Biochemist: The target is a PilZ domain-containing protein from Qipengyuania: MTLQQRTFDRAASNLVIDCIVLRRRERAILCDISASGCRMELFDGFVQLGSTIIFELDERLAFAGEVVWTRGGEAGVQFTKPLPASIMTALEM

The starting nanobody, numbered sequentially, is: DVQLQESGGGLVQAGGSLRLSCAASGSISSLELMGWWRQAPGKEREFVARILINGRIRLADSVKGRFTISIDSAENTLALQMNRLKPEDTAVYYCFAYKYKNYWGQGTQVTVSS

This is the structural model for those sequences.
Amino acid sequence: MTLQQRTFDRAASNLVIDCIVLRRRERAILCDISASGCRMELFDGFVQLGSTIIFELDERLAFAGEVVWTRGGEAGVQFTKPLPASIMTALEM
Amino acid sequence: DVQLQESGGGLVQAGGSLRLSCAASGSISSLELMGWWRQAPGKEREFVARILINGRIRLADSVKGRFTISIDSAENTLALQMNRLKPEDTAVYYCFAYKYKNYWGQGTQVTVSS
Repeated sequence: MTLQQRTFDRAASNLVIDCIVLRRRERAILCDISASGCRMELFDGFVQLGSTIIFELDERLAFAGEVVWTRGGEAGVQFTKPLPASIMTALEM
Repeated sequence: DVQLQESGGGLVQAGGSLRLSCAASGSISSLELMGWWRQAPGKEREFVARILINGRIRLADSVKGRFTISIDSAENTLALQMNRLKPEDTAVYYCFAYKYKNYWGQGTQVTVSS
């Protein structure tokens, strides 16, 4: 049996995360997270194509991306830089 | 902590229907987000459906028109009605909820035979 805690893959699960969109703090649901991007939806409201979104994982970890497509309230986000291993590890908590 | 328990899985022929239920410890109305994910053998898990506390629903494109997600407040359960099932729907289905942190059920097997 592995030492790693058996968990459902958190990187592909419904990850609830705080973010900043147009200088407003929002909550978002992320899924299909990879080092290069994700799909997202705000709890309330919509993001616009081309918007910069800053995701805040906790007080010390943040990453940014740009909305590259939208569809029916969902959005595709391309991260400004590929996520480093430290952030990928934190996302799979 | 919230505990989630799935039920309703089983074996069904293609074209058939199944209704999955997910019981939650405590009041389901206190949860902000609930939903379903699934994982087929040898594949990455995939999103199926979710419902937010404000009633907003999202379904994966592959199940739109066939699956319906709902909350039964009287029974304190989340349901997934699966119609016109296909062999591709064969998977372990996991209930999911969020309140301050993520909660997962243990999964229920759905097998769709041709």

Structural biologist: All structures and binding changes here are computed predictions, not measurements.

Biochemist: Do asparagine in place of the binder's Arg58 and threonine in place of Tyr98 favour binding or disfavour it?

Structural biologist: Disfavour it, the model predicts. Arg58, in CDR2, salt-bridges target Glu41 and hydrogen-bonds to Gly72's backbone; Tyr98, in CDR3, rests on target Val16. The variant has no reliable pose, so either loss could matter.

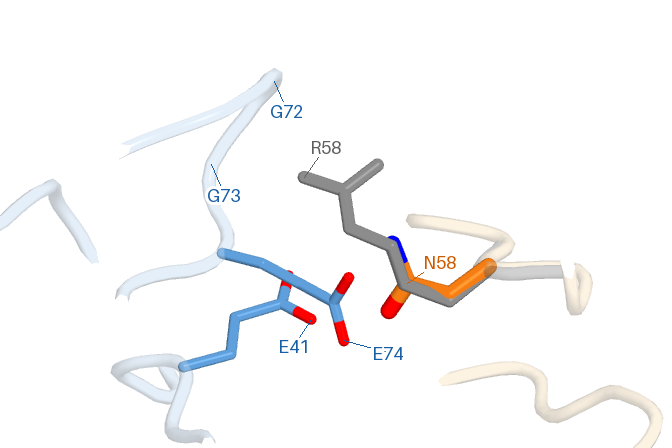
Asparagine in place of Arg58, overlaid on the earlier pose near target Glu41 and Gly72 (old side chain gray, new orange, target blue). In every panel, a dashed line is a polar contact in that particular model; a bond that most other predictions lack is treated as absent in the text.

Biochemist: Do methionine in place of Phe96 and phenylalanine in place of Tyr98 hurt binding?

Structural biologist: Yes, predicted binding falls. These CDR3 positions start against target Asn14 and Val16. With no dependable pose afterwards, contacts cannot explain why.

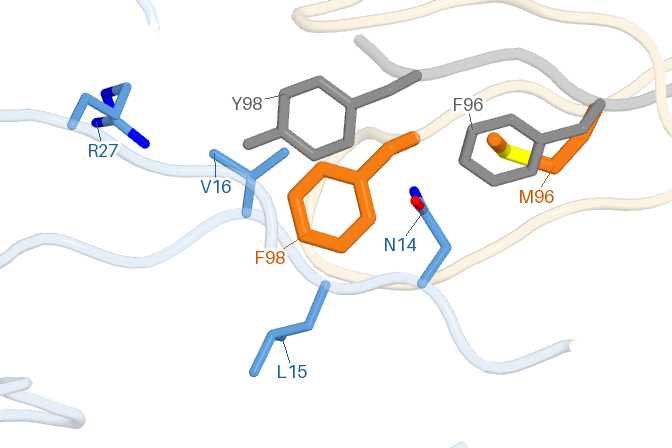
Methionine in place of Phe96 and phenylalanine in place of Tyr98, near target Asn14 and Val16.

Biochemist: Is methionine in place of Leu52, with glycine in place of Asn54, a downgrade?

Structural biologist: No, a predicted lateral move, so the start remains the incumbent. Methionine keeps leucine's hydrophobic contact with target Ile29 and Phe43. Glycine drops a hydrogen bond to target Asp44, and the pose shifts.

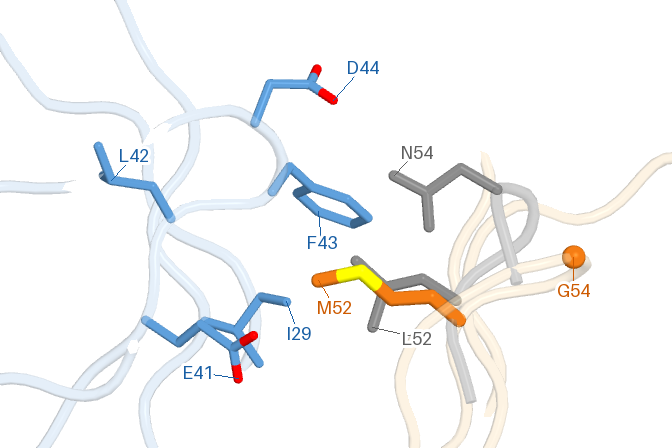
Methionine in place of Leu52 and glycine in place of Asn54, near target Ile29, Phe43 and Asp44.

Biochemist: How about isoleucine in place of Leu33, lysine in place of Arg56 and glutamate in place of Phe96?

Structural biologist: They strongly favour predicted binding, giving a new incumbent. Ile33, in CDR1, adds target Asn14 and Phe43 to its Ile29 contact. Lys56 keeps the salt bridge to target Glu41, and Arg58 gains one to Glu74. Glu96 hydrogen-bonds to Asn14's side chain and backbone, which phenylalanine's ring cannot. That plausibly helps, though no substitution is isolated.

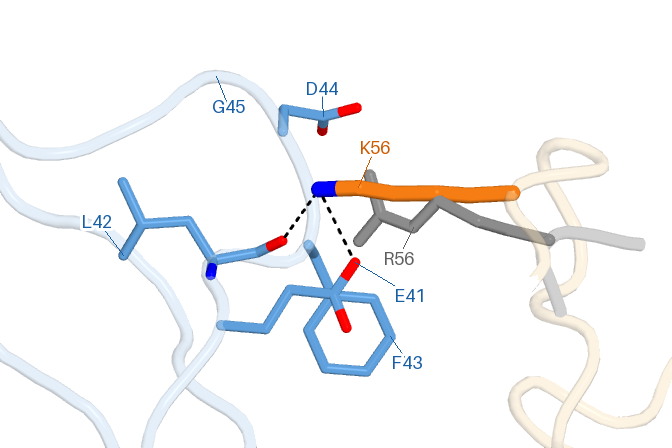
Lysine in place of Arg56, near target Glu41, Leu42 and Phe43.

Biochemist: Do tryptophan in place of Arg50, isoleucine in place of Lys56 and threonine in place of Glu96 hurt?

Structural biologist: Yes, severely in the prediction, leaving no credible pose. The incumbent's Arg50 and Lys56 both pair with target Glu41, which uncharged replacements cannot do, and Glu96's bonds to Asn14 are also at stake.

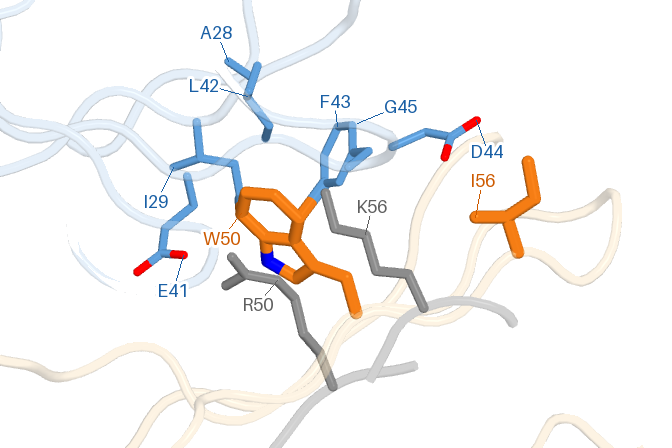
Tryptophan in place of Arg50 and isoleucine in place of Lys56, near target Ile29 and Glu41.

Biochemist: Are leucine in place of Ile33, asparagine in place of Arg50 and tyrosine in place of Arg58 a downgrade?

Structural biologist: Yes, a large predicted one, with the pose uncertain. Ile33's broader packing is reverted, and two charges facing target Glu41 and Glu74 disappear, perhaps leaving those acids poorly partnered.

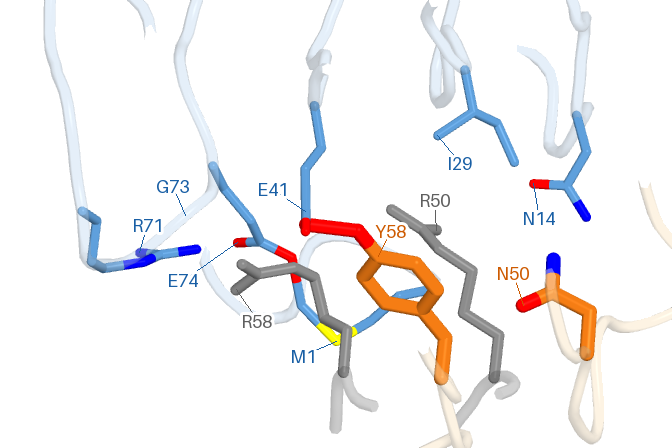
Asparagine in place of Arg50 and tyrosine in place of Arg58, near target Glu41 and Glu74.

Biochemist: Which way do tryptophan in place of Tyr98 and threonine in place of Asn102 move binding?

Structural biologist: Down, as modelled. Tryptophan still covers target Val16, but threonine loses Asn102's hydrogen bond to the backbone of target Asn14, a possible cause.

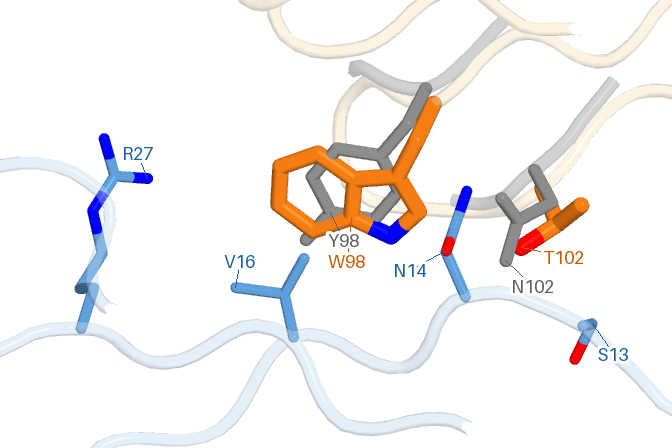
Tryptophan in place of Tyr98 and threonine in place of Asn102, near target Asn14 and Val16.

Biochemist: Do arginine in place of Lys56 and glycine in place of Tyr100 hurt?

Structural biologist: No, they are predicted to help, and both carry forward. The contacts don't explain it: Arg56 bonds to target Glu41 and Leu42 as lysine does, position 100 has no lasting contact either way, and Arg58 loses its Glu74 salt bridge.

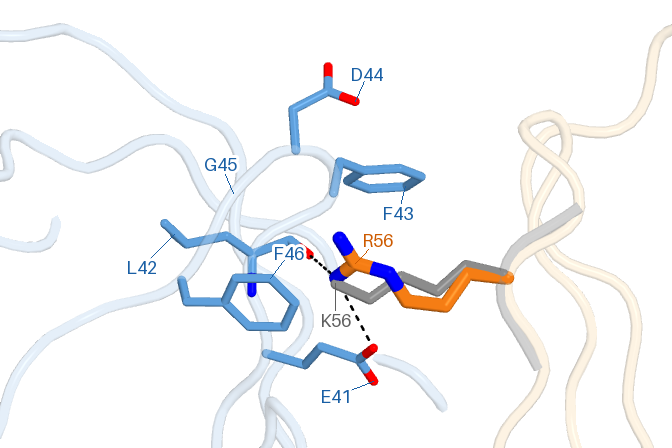
Arginine in place of Lys56, near target Glu41 and Leu42.

Biochemist: Should we count phenylalanine in place of Leu52, isoleucine in place of Glu96 and serine in place of Asn102 as a downgrade?

Structural biologist: Yes, a steep one, computationally. Phe52 adds contact with target Glu41, but Ile96 and Ser102 lose the hydrogen bonds to Asn14, and framework Trp37 leaves target Ala12 and Ser13. Extra packing apparently cannot compensate for loosening that loop.

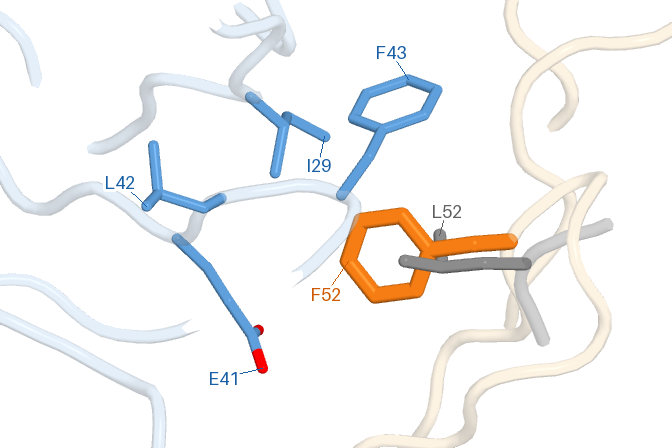
Phenylalanine in place of Leu52, near target Ile29, Glu41 and Phe43.

Biochemist: Do proline in place of Leu52, methionine in place of Arg56 and isoleucine in place of Arg58 favour binding?

Structural biologist: They are expected to disfavour it heavily, and no convincing pose emerges. Two salt-bridge partners of target Glu41 go, and proline may distort CDR2 where leucine meets Ile29 and Phe43.

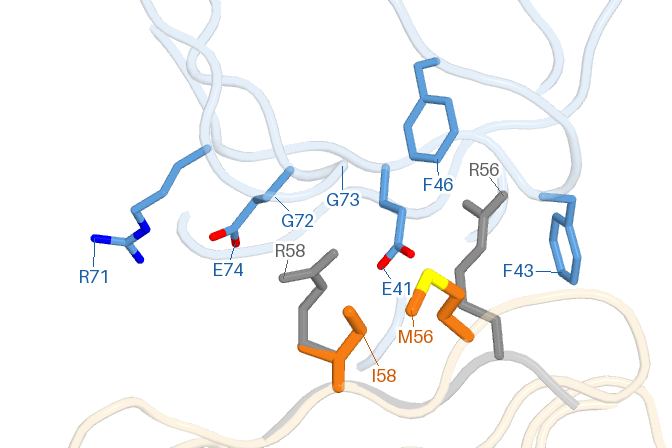
Methionine in place of Arg56 and isoleucine in place of Arg58, overlaid on the earlier pose near target Glu41 and Glu74.

Biochemist: Does binding suffer with tyrosine in place of Ile33, isoleucine in place of Arg58 and aspartate in place of Glu96?

Structural biologist: Yes, greatly, by prediction. Tyr33 hydrogen-bonds to target Asn14 but leaves Phe43, and Ile58 touches Glu41 without a salt bridge. Asp96 only grazes Asn14, suggesting that charge without glutamate's reach is insufficient. Arg50's bond to Asn14 also goes.

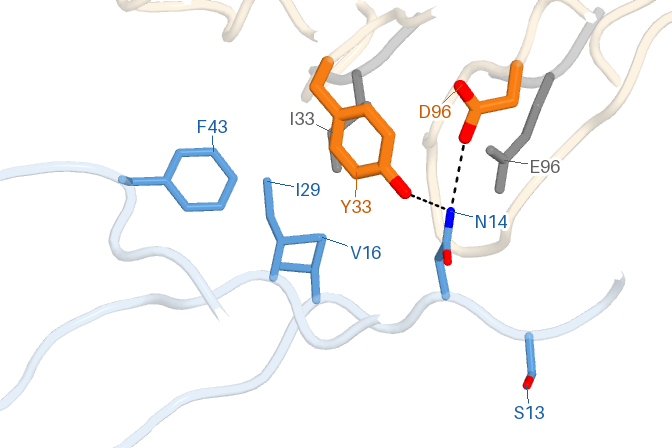
Tyrosine in place of Ile33 and aspartate in place of Glu96, near target Asn14, Ile29 and Phe43.

Biochemist: Is arginine in place of Leu52, with lysine in place of Arg56, a downgrade?

Structural biologist: No, a predicted upgrade, and the new incumbent. Arg52 preserves the packing on target Ile29 and Phe43, while adding a salt bridge to Glu41 and a hydrogen bond to Phe43's backbone. Lys56 now just brushes Glu41, so Arg52 seems to take over that job.

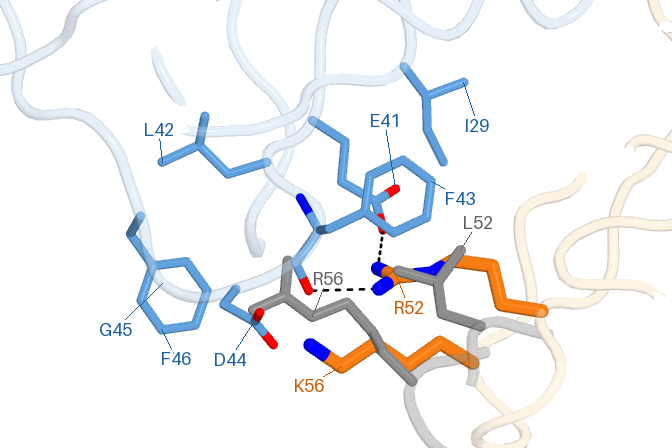
Arginine in place of Leu52 and lysine in place of Arg56, near target Ile29, Glu41 and Phe43.

Biochemist: Do tyrosine in place of Arg58 and glutamine in place of Glu96 favour or disfavour binding?

Structural biologist: Sharply disfavour it in the model, with no trustworthy pose. Arg58 by now only leans on target Glu74, whereas Glu96 bonds to Asn14. Glutamine keeps the length but changes the charge and hydrogen bonding, making it my suspect.

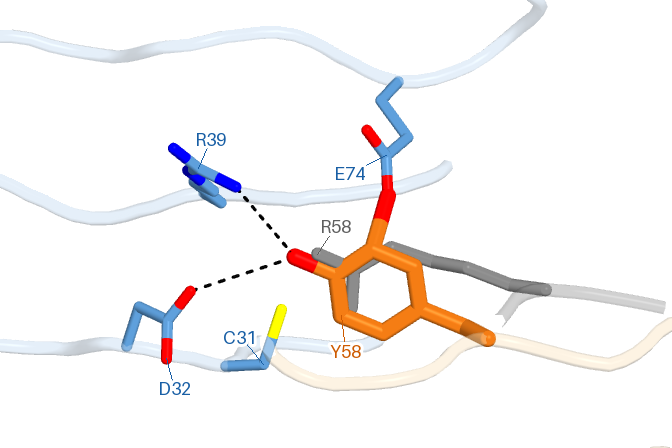
Tyrosine in place of Arg58, near target Asp32 and Glu74.

Biochemist: Do leucine in place of Arg50, tryptophan in place of Arg52 and arginine in place of Lys56 hurt?

Structural biologist: Yes, predicted binding drops steeply and the pose is unresolved. Both arginines bridging to target Glu41 become hydrophobic, and restoring Arg56 apparently cannot cover for them.

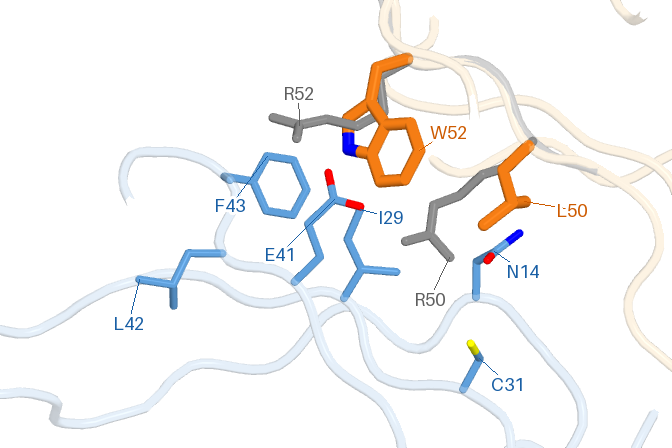
Leucine in place of Arg50 and tryptophan in place of Arg52, overlaid on the earlier pose near target Ile29, Glu41 and Phe43.

Biochemist: Are glutamine in place of Glu32 and valine in place of Arg58 a step down?

Structural biologist: No, essentially sideways in the prediction; the incumbent stays. Gln32 gives up the salt bridge to target Arg27. Val58 still contacts target Glu74, which gains a salt bridge from Arg50. Both original charges look dispensable here.

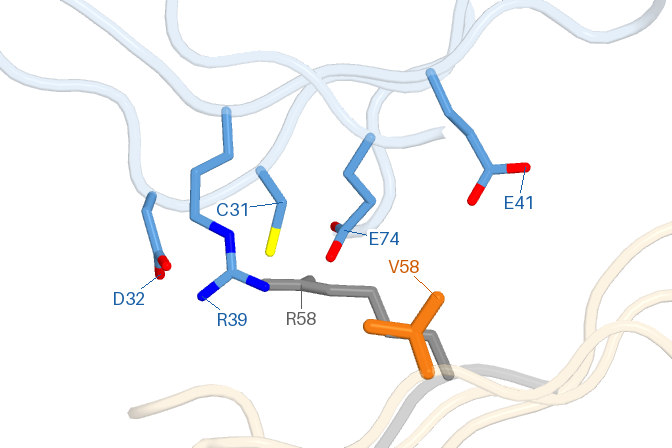
Valine in place of Arg58, near target Glu41 and Glu74.

Biochemist: And glutamine in place of Glu32 with tyrosine in place of Glu96?

Structural biologist: They strongly disfavour computed binding, with no settled pose. Since Gln32 is tolerated in the previous round, the likelier cause is a bulky ring displacing Glu96's hydrogen bonds to target Asn14.

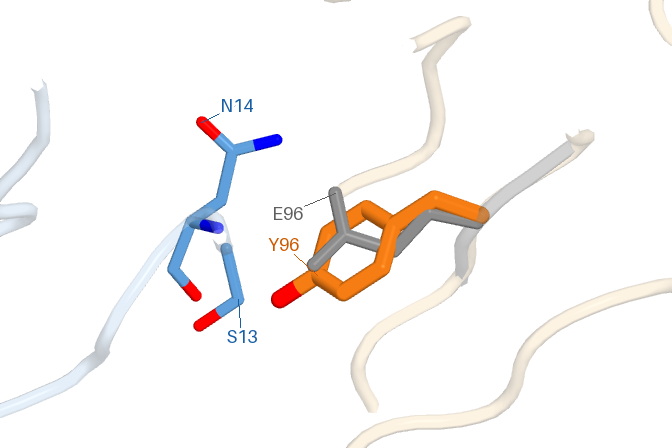
Tyrosine in place of Glu96, overlaid on the earlier pose near target Ser13 and Asn14.

Biochemist: Which design is best overall?

Structural biologist: The one carrying Ile33, Arg52, Lys56, Glu96 and Gly100, predicted to bind far better than the start, with a confidently modelled interface: DVQLQESGGGLVQAGGSLRLSCAASGSISSLEIMGWWRQAPGKEREFVARIRINGKIRLADSVKGRFTISIDSAENTLALQMNRLKPEDTAVYYCEAYKGKNYWGQGTQVTVSS

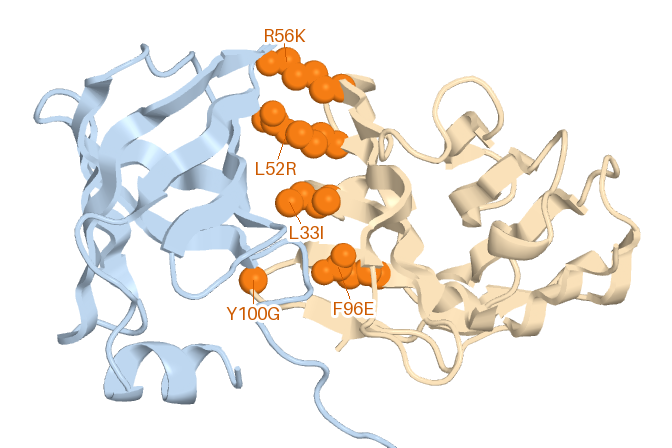
The final complex, with the target pale blue, the binder pale orange and side chains differing from the start as orange spheres.

Biochemist: What does this target want from a binder?

Structural biologist: The predictions favour hydrogen-bond partners for target Asn14, supplied by binder Glu96, Asn102 and Arg50. They favour long, positive side chains at target Glu41, from Arg50 and Arg52, which also join Ile33 in covering the hydrophobic patch of target Ile29 and Phe43. Binder Tyr98 covers target Val16, while framework Trp37, Arg45, Tyr94 and Trp104 hold the loop from target Phe8 to Asn14, and binder Asp61 pairs with target Arg71.

Binder positions 32 and 58 look more forgiving once Arg52 is present. Avoid stripping positive charge from around Glu41, or shortening or neutralising Glu96, though the evidence for both comes from combined substitutions.